The target was a DUF4783 domain-containing protein from a Saprospiraceae bacterium.

Target sequence: MMSNAFYTLKLTFVSLFLLFVTSSNAQTESGFFNALKNNDASGLQMYLQDQVDLCIIDNQQILLKKVALDKISDFLSTNKITNIEVMHKGASKDKSSQYKVAKITTSNGPFRFFVYSTSQEMGPKSVKEIRIDKF

Starting minibinder sequence: MTEEELEEVLEDLEDFISELVARGEGSYDEVKDIVREAYPKVSKDRKEASKFDLRYDLFMLFRAGKGKSLKDVLNDWDFTV

All structures described here, and every gain, loss or lack of change in binding, were computed rather than measured.

## Round 1: Y56W and R63I

The replacements Y56W and R63I, both in binder helix 3, were predicted to be neutral. Neither the starting design nor this variant could be placed reliably on the target, so no contacts could explain the result. The starting design remained the parent sequence.

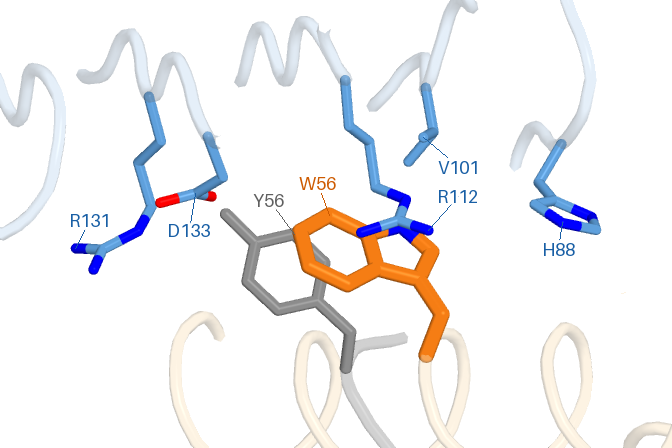
Y56W is shown near target His88, Val101, Arg112, Arg131 and Asp133, with the old side chain gray, the new one orange and target residues blue. The close-ups each come from a single predicted structure, whose polar contacts are dashed; some don't hold up in repeat predictions, and the text doesn't count them.

## Round 2: D57I and D76A

With D57I and D76A, computed binding went up, and this variant became the parent sequence. The binder now had a well-defined position. Its Ile57, in helix 3, packed against target His88 and Tyr99, while its Ala76, in helix 4, formed a backbone-to-backbone hydrogen bond with target Lys93.

A nonpolar side chain plausibly suited those rings better than aspartate, whose charge is costly to bury. The replacements arrived together, however, so neither could be credited alone.

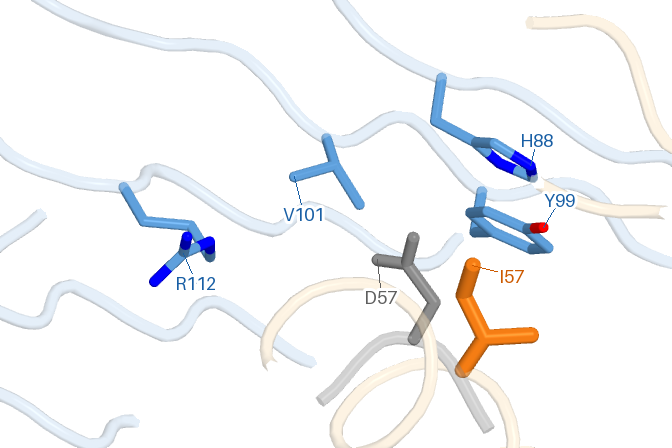
D57I is shown with target His88, Tyr99, Val101 and Arg112.

## Round 3: M60L and W77L

Predicted binding was much weaker after M60L and W77L, and the pair was dropped. In the parent sequence, Met60 of helix 3 lay against target Tyr99, Phe114 and Tyr116. Trp77, in the binder's strand, covered target Gly90, Ala91, Ser92, Ser97, Gln98, Tyr99 and Tyr116.

The variant had no dependable placement. Leucine kept both positions hydrophobic, but probably could not reproduce methionine's flexible reach, tryptophan's broad face, or both.

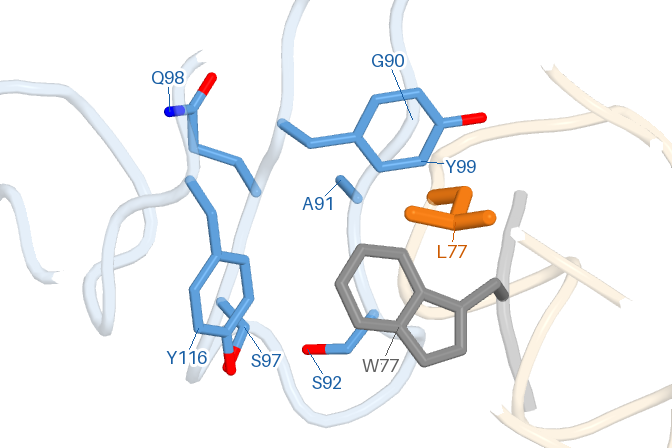
W77L is overlaid on the parent's pose, with target Gly90, Ala91, Ser92, Ser97, Gln98, Tyr99 and Tyr116.

## Round 4: V42H, M60E, N75D and W77Y

Together, V42H, M60E, N75D and W77Y were predicted to be strongly deleterious and were not kept. Val42, in binder helix 2, had packed on target His88 and hydrogen-bonded to it through the backbone. Asn75, in helix 4, had a backbone-mediated hydrogen bond to target Lys93.

The variant's position was uncertain. Glu60 would have brought a charge to the target's aromatic patch, and Tyr77 offered less surface than tryptophan. Both were plausible liabilities, though neither was isolated.

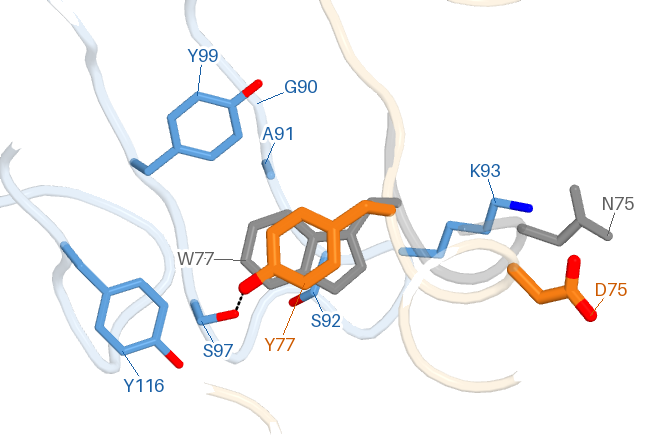
W77Y and N75D appear with target Gly90, Ala91, Ser92, Lys93, Ser97, Tyr99 and Tyr116.

## Round 5: I57Y and D78E

I57Y with D78E lowered computed binding, so the parent sequence stayed. Asp78, in the binder's strand, had paired its backbone with target Ala91 and leaned on target Lys93. No reliable complex emerged for the variant. Glutamate preserved the charge at 78, whereas tyrosine added considerable bulk at 57, suggesting crowding against target His88 and Tyr99 as a possible cause.

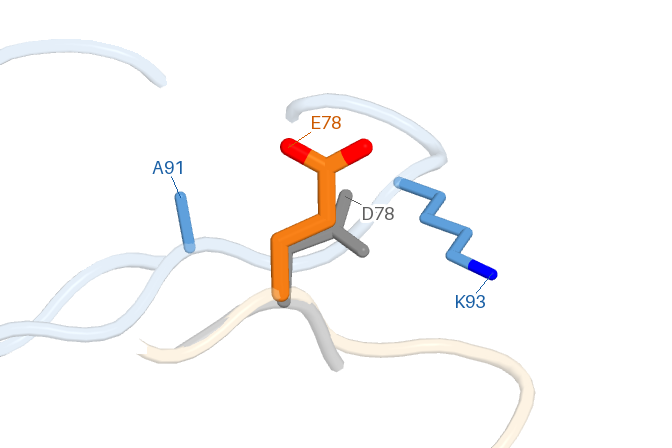
D78E is drawn beside target Ala91 and Lys93.

## Round 6: D53I and D78W

D53I and D78W sent computed binding sharply down and were discarded. Asp53, in binder helix 3, had formed a salt bridge with target Arg112, which isoleucine could not make. Tryptophan at 78 also replaced an acid beside target Lys93 with a bulky ring. The variant could not be positioned with confidence, perhaps because it had given up negative charge next to these basic residues.

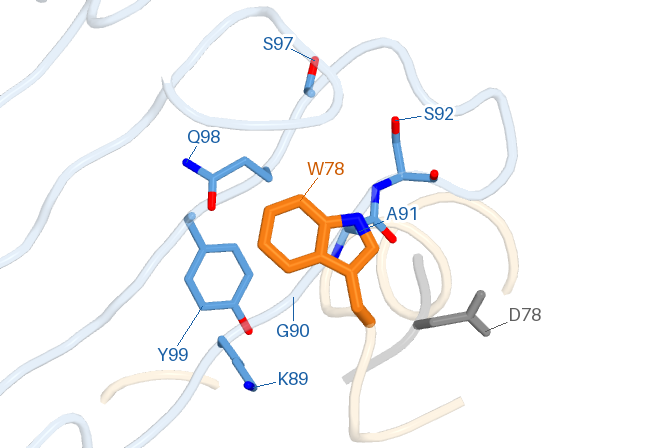
D78W is overlaid on the parent's pose, with target Lys89, Gly90, Ala91, Ser92, Ser97, Gln98 and Tyr99.

## Round 7: R46T, S50R, D78P and V81I

The set R46T, S50R, D78P and V81I gave far weaker predicted binding and was not retained. Among the binder's loop residues, Arg46 had made no lasting contact, Ser50 had grazed target Arg112, and Val81 had packed on target His88.

The variant's placement was unresolved. Proline lacks a backbone NH and fits strands poorly, so it may have disrupted pairing with target Ala91. Arg50 may also have repelled target Arg112.

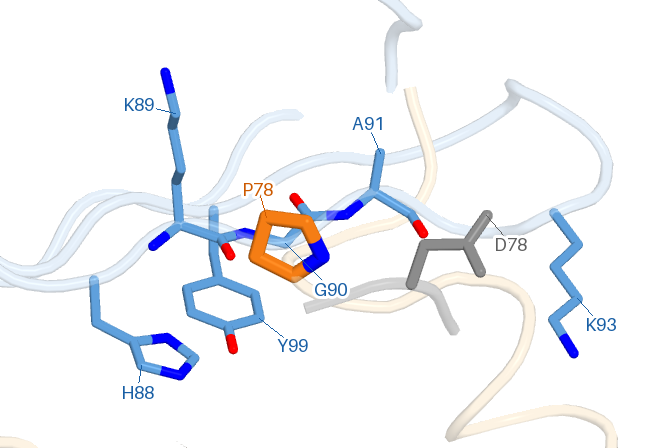
D78P is overlaid on the parent's pose, with target His88, Lys89, Gly90, Ala91, Lys93 and Tyr99.

## Round 8: Y56N, A64E, D78E and T80S

Y56N, A64E, D78E and T80S were jointly predicted to be beneficial, giving a new parent sequence. In helix 3, Tyr56 had packed on target Arg112, Phe114 and Asp133 and hydrogen-bonded to Asp133. The smaller Asn56 rested on Phe114 and Arg131. Binder Ala64 had scarcely reached target Tyr116, whereas Glu64 packed against it and formed a hydrogen bond, a plausible benefit of a longer, polar side chain.

In the binder's strand, Glu78 kept aspartate's contacts, making I57Y the likelier problem in round 5. Ser80 preserved backbone pairing with target Lys89, gave up packing on it, and added a backbone-mediated hydrogen bond to target His88. Binder Ile57 no longer packed on His88.

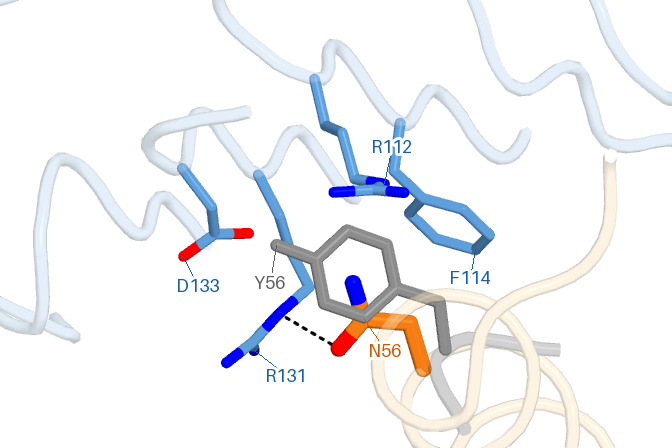
Y56N is shown among target Arg112, Phe114, Arg131 and Asp133.

## Round 9: E64F and S80H

After E64F and S80H, computed binding fell steeply, and both were dropped. The variant lacked a trustworthy position on the target. Phenylalanine could not supply Glu64's hydrogen bond to target Tyr116. Histidine may also have been too large at binder position 80, where the small threonine and serine had both supported pairing with target Lys89.

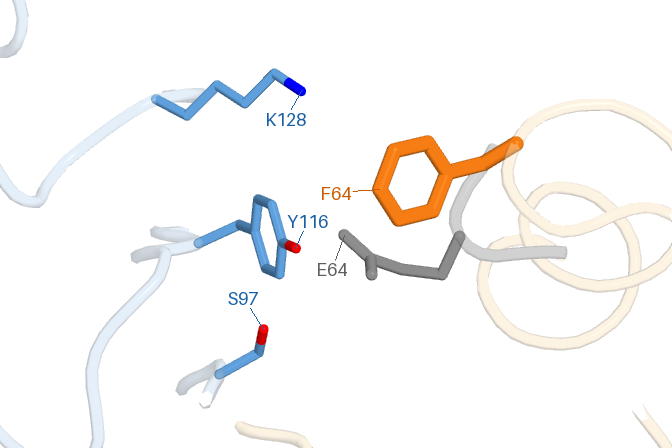
E64F is overlaid on the parent's pose, with target Ser97, Tyr116 and Lys128.

## Round 10: D53E, N56D, I57T and N75D

Predicted binding was weaker with D53E, N56D, I57T and N75D, leaving the parent sequence unchanged. No convincing arrangement was found, so explanations remained tentative. Glu53 lengthened the side chain that had bridged to target Arg112. Asp56 introduced charge against target Phe114 and near Asp133, and Thr57 offered target Tyr99 less nonpolar surface. Asp75 changed the charge beside target Lys93.

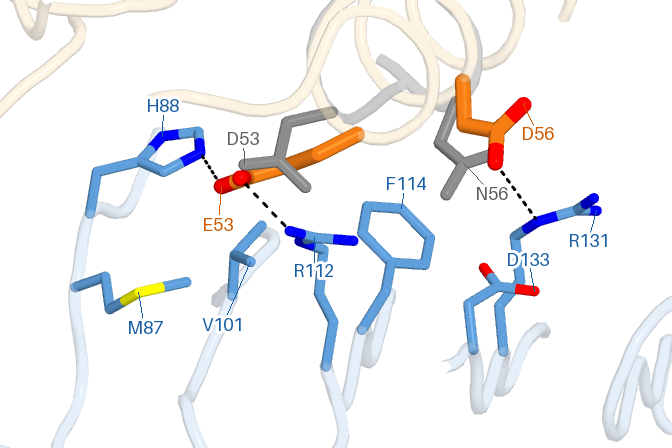
D53E and N56D appear with target Met87, His88, Val101, Arg112, Phe114, Arg131 and Asp133.

## Round 11: M60F and W77F

The pair M60F and W77F was predicted to be highly deleterious and was set aside. The binder again lost its defined position. A rigid ring at 60 may have fitted poorly among target Tyr99, Phe114 and Tyr116, while Phe77 could cover less of the target than tryptophan. Together with round 3, this suggested that shape mattered, beyond hydrophobicity, at one or both positions.

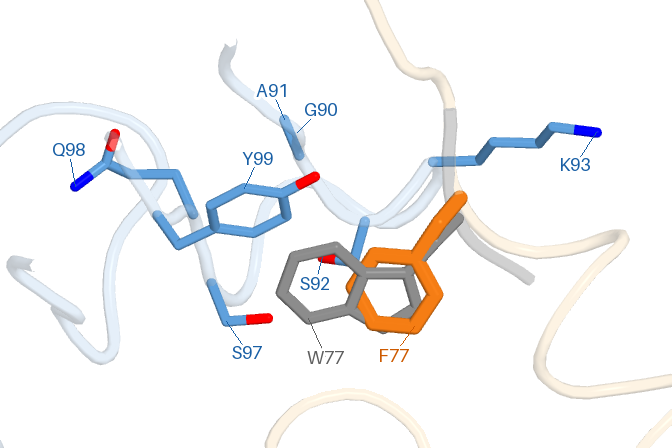
W77F is drawn with target Gly90, Ala91, Ser92, Lys93, Ser97, Gln98 and Tyr99.

## Round 12: A38L and F52S

A38L and F52S made predicted binding much stronger, and both entered the parent sequence. Position 38, in binder helix 2, had no persistent target contact before or after. In helix 3, Phe52 had packed on target Asp133, while Ser52 only brushed Asp133 and Arg112.

Elsewhere, binder loop residue Lys47 gained packing and a salt bridge with target Glu85, plus a hydrogen bond to the backbone of target Val86. Binder Val42 lost its hydrogen bond to target His88, and binder Trp77 drew away from target Tyr116. The replacements may have let the binder settle differently, since their own contacts did not explain the gain.

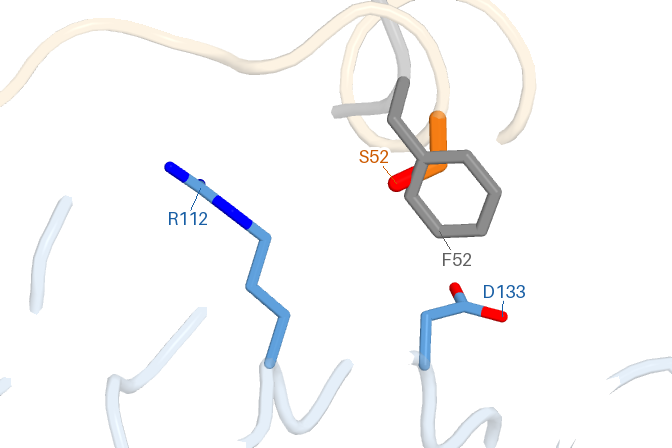
F52S is shown beside target Arg112 and Asp133.

## Round 13: V42L and K47I

Computed binding dropped substantially with V42L and K47I, and the variant was not adopted. Binder Leu42 still packed on target His88. Ile47 kept lysine's packing on target Met87 but lost the interactions with Glu85 and Val86. Binder Glu64 also lost a hydrogen bond to target Ser97. Either the missing polar contacts or a shift caused by the larger Leu42 could have been responsible.

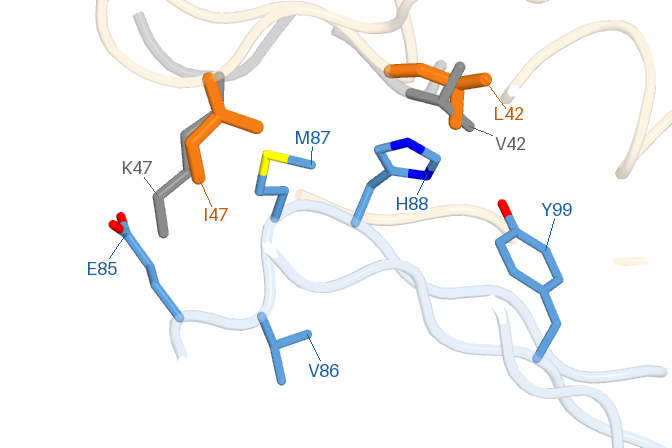
K47I and V42L appear with target Glu85, Val86, Met87, His88 and Tyr99.

## Round 14: K47Y, E64A, N75K and E78F

K47Y, E64A, N75K and E78F produced far weaker predicted binding and were not carried forward. The variant could not be reliably located on the target. Tyr47 could not form the salt bridge to target Glu85, and Ala64 had no side-chain group to hydrogen-bond with target Ser97 and Tyr116. Lys75 and Phe78 added positive charge and removed negative charge near target Lys93, possibly compounding those losses.

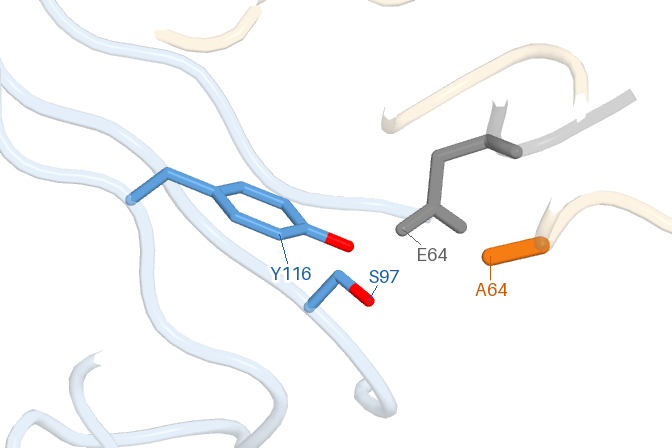
E64A is overlaid on the parent's pose, with target Ser97 and Tyr116.

## Round 15: N75T and E78D

N75T and E78D were predicted to be markedly deleterious, so the parent sequence stood. Binder Thr75 kept the hydrogen bond to target Lys93, and binder Asp78 kept both the pairing with target Ala91 and the packing on Lys93. Local contacts therefore offered no explanation. Farther away, binder Lys47 lost its interactions with target Glu85 and Val86, perhaps reflecting a shift across the interface.

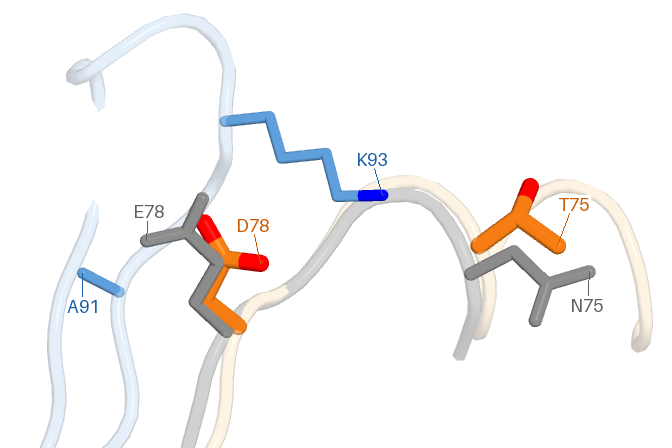
E78D and N75T are drawn beside target Ala91 and Lys93.

## Round 16: S50A and M60V

With S50A and M60V, computed binding went down by a large margin, and neither was kept. Binder Ser50 had packed on and hydrogen-bonded to target Arg112. Ala50, lacking the hydroxyl, made no sustained contact, although binder Ser52 picked up a hydrogen bond to that arginine.

Val60 still touched target Phe114 and Tyr116 but no longer reached Tyr99, consistent with a need for methionine's length. Binder Lys47 again lost its contacts with target Glu85 and Val86.

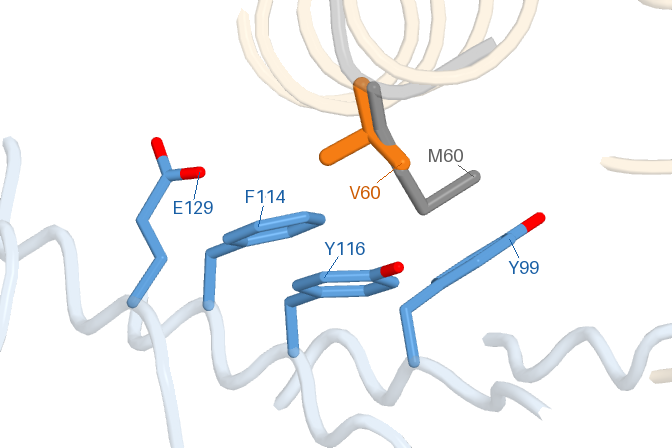
M60V is shown with target Tyr99, Phe114, Tyr116 and Glu129.

## Round 17: T2S, K47I and F62Y

T2S, K47I and F62Y raised computed binding, and all were kept. Neither binder position 2, near the N-terminus, nor position 62, in helix 3, held a stable target contact before or after. Ile47 packed on target Met87 and gave up lysine's interactions with Glu85 and Val86, just as in round 13.

The contacts did not account for the gain. They did show that the Glu85 salt bridge was dispensable in this setting, making V42L the likelier liability in round 13.

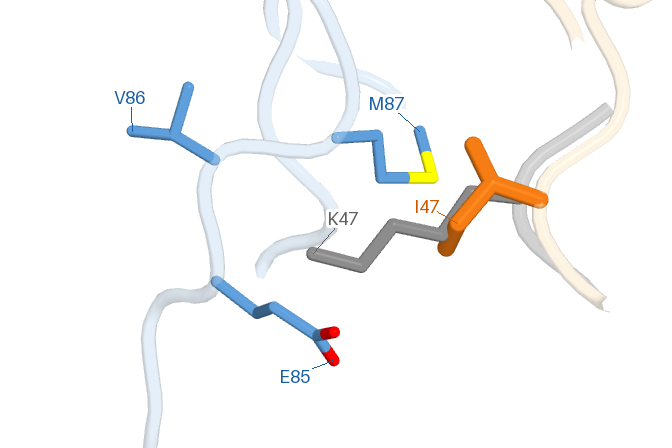
K47I is shown with target Glu85, Val86 and Met87.

## The resulting design and the target's preferences

The round 17 design was the best overall, with a confidently modelled interface and far stronger predicted binding than the start. It carried T2S, A38L, K47I, F52S, Y56N, D57I, F62Y, A64E, D76A, D78E and T80S.

Final sequence: MSEEELEEVLEDLEDFISELVARGEGSYDEVKDIVRELYPKVSKDRIEASKSDLRNILFMLYREGKGKSLKDVLNAWEFSV

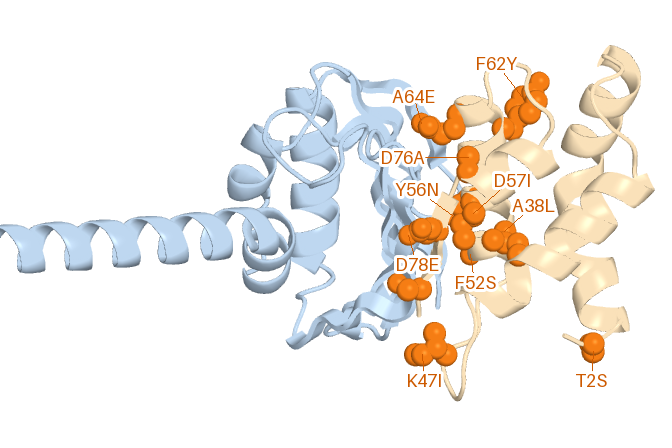
The final complex is shown with the target pale blue, the binder pale orange and side chains that differ from the start as orange spheres.

The predictions favored a binder strand running along the target's, with binder Ala76, Glu78 and Ser80 pairing by backbone with target Lys93, Ala91 and Lys89. Asn75, an acid at 78 and a small residue at 80 suited this edge. They also favored closely fitted nonpolar side chains: broad Trp77 over target residues 90–92 and 97–99, flexible Met60 against target Tyr99, Phe114 and Tyr116, and Ile57 and Phe79 on Tyr99. Compact Val42 met target His88, and Ile47 met target Met87.

Around this core, the predictions favored polar partners: binder Asp53 and Ser50 for target Arg112, Asn56 for target Asp133, Arg63 for target Glu129, and Glu64 for target Ser97 and Tyr116.

Because replacements always came in groups, individual preferences remained inferences. The predictions argued against replacing binder Met60 or Trp77, even with other hydrophobic residues, and against enlarging positions 42, 57 or 80. They also disfavored proline or bulky rings at 78, and removing the binder's polar partners for target Arg112 and Tyr116.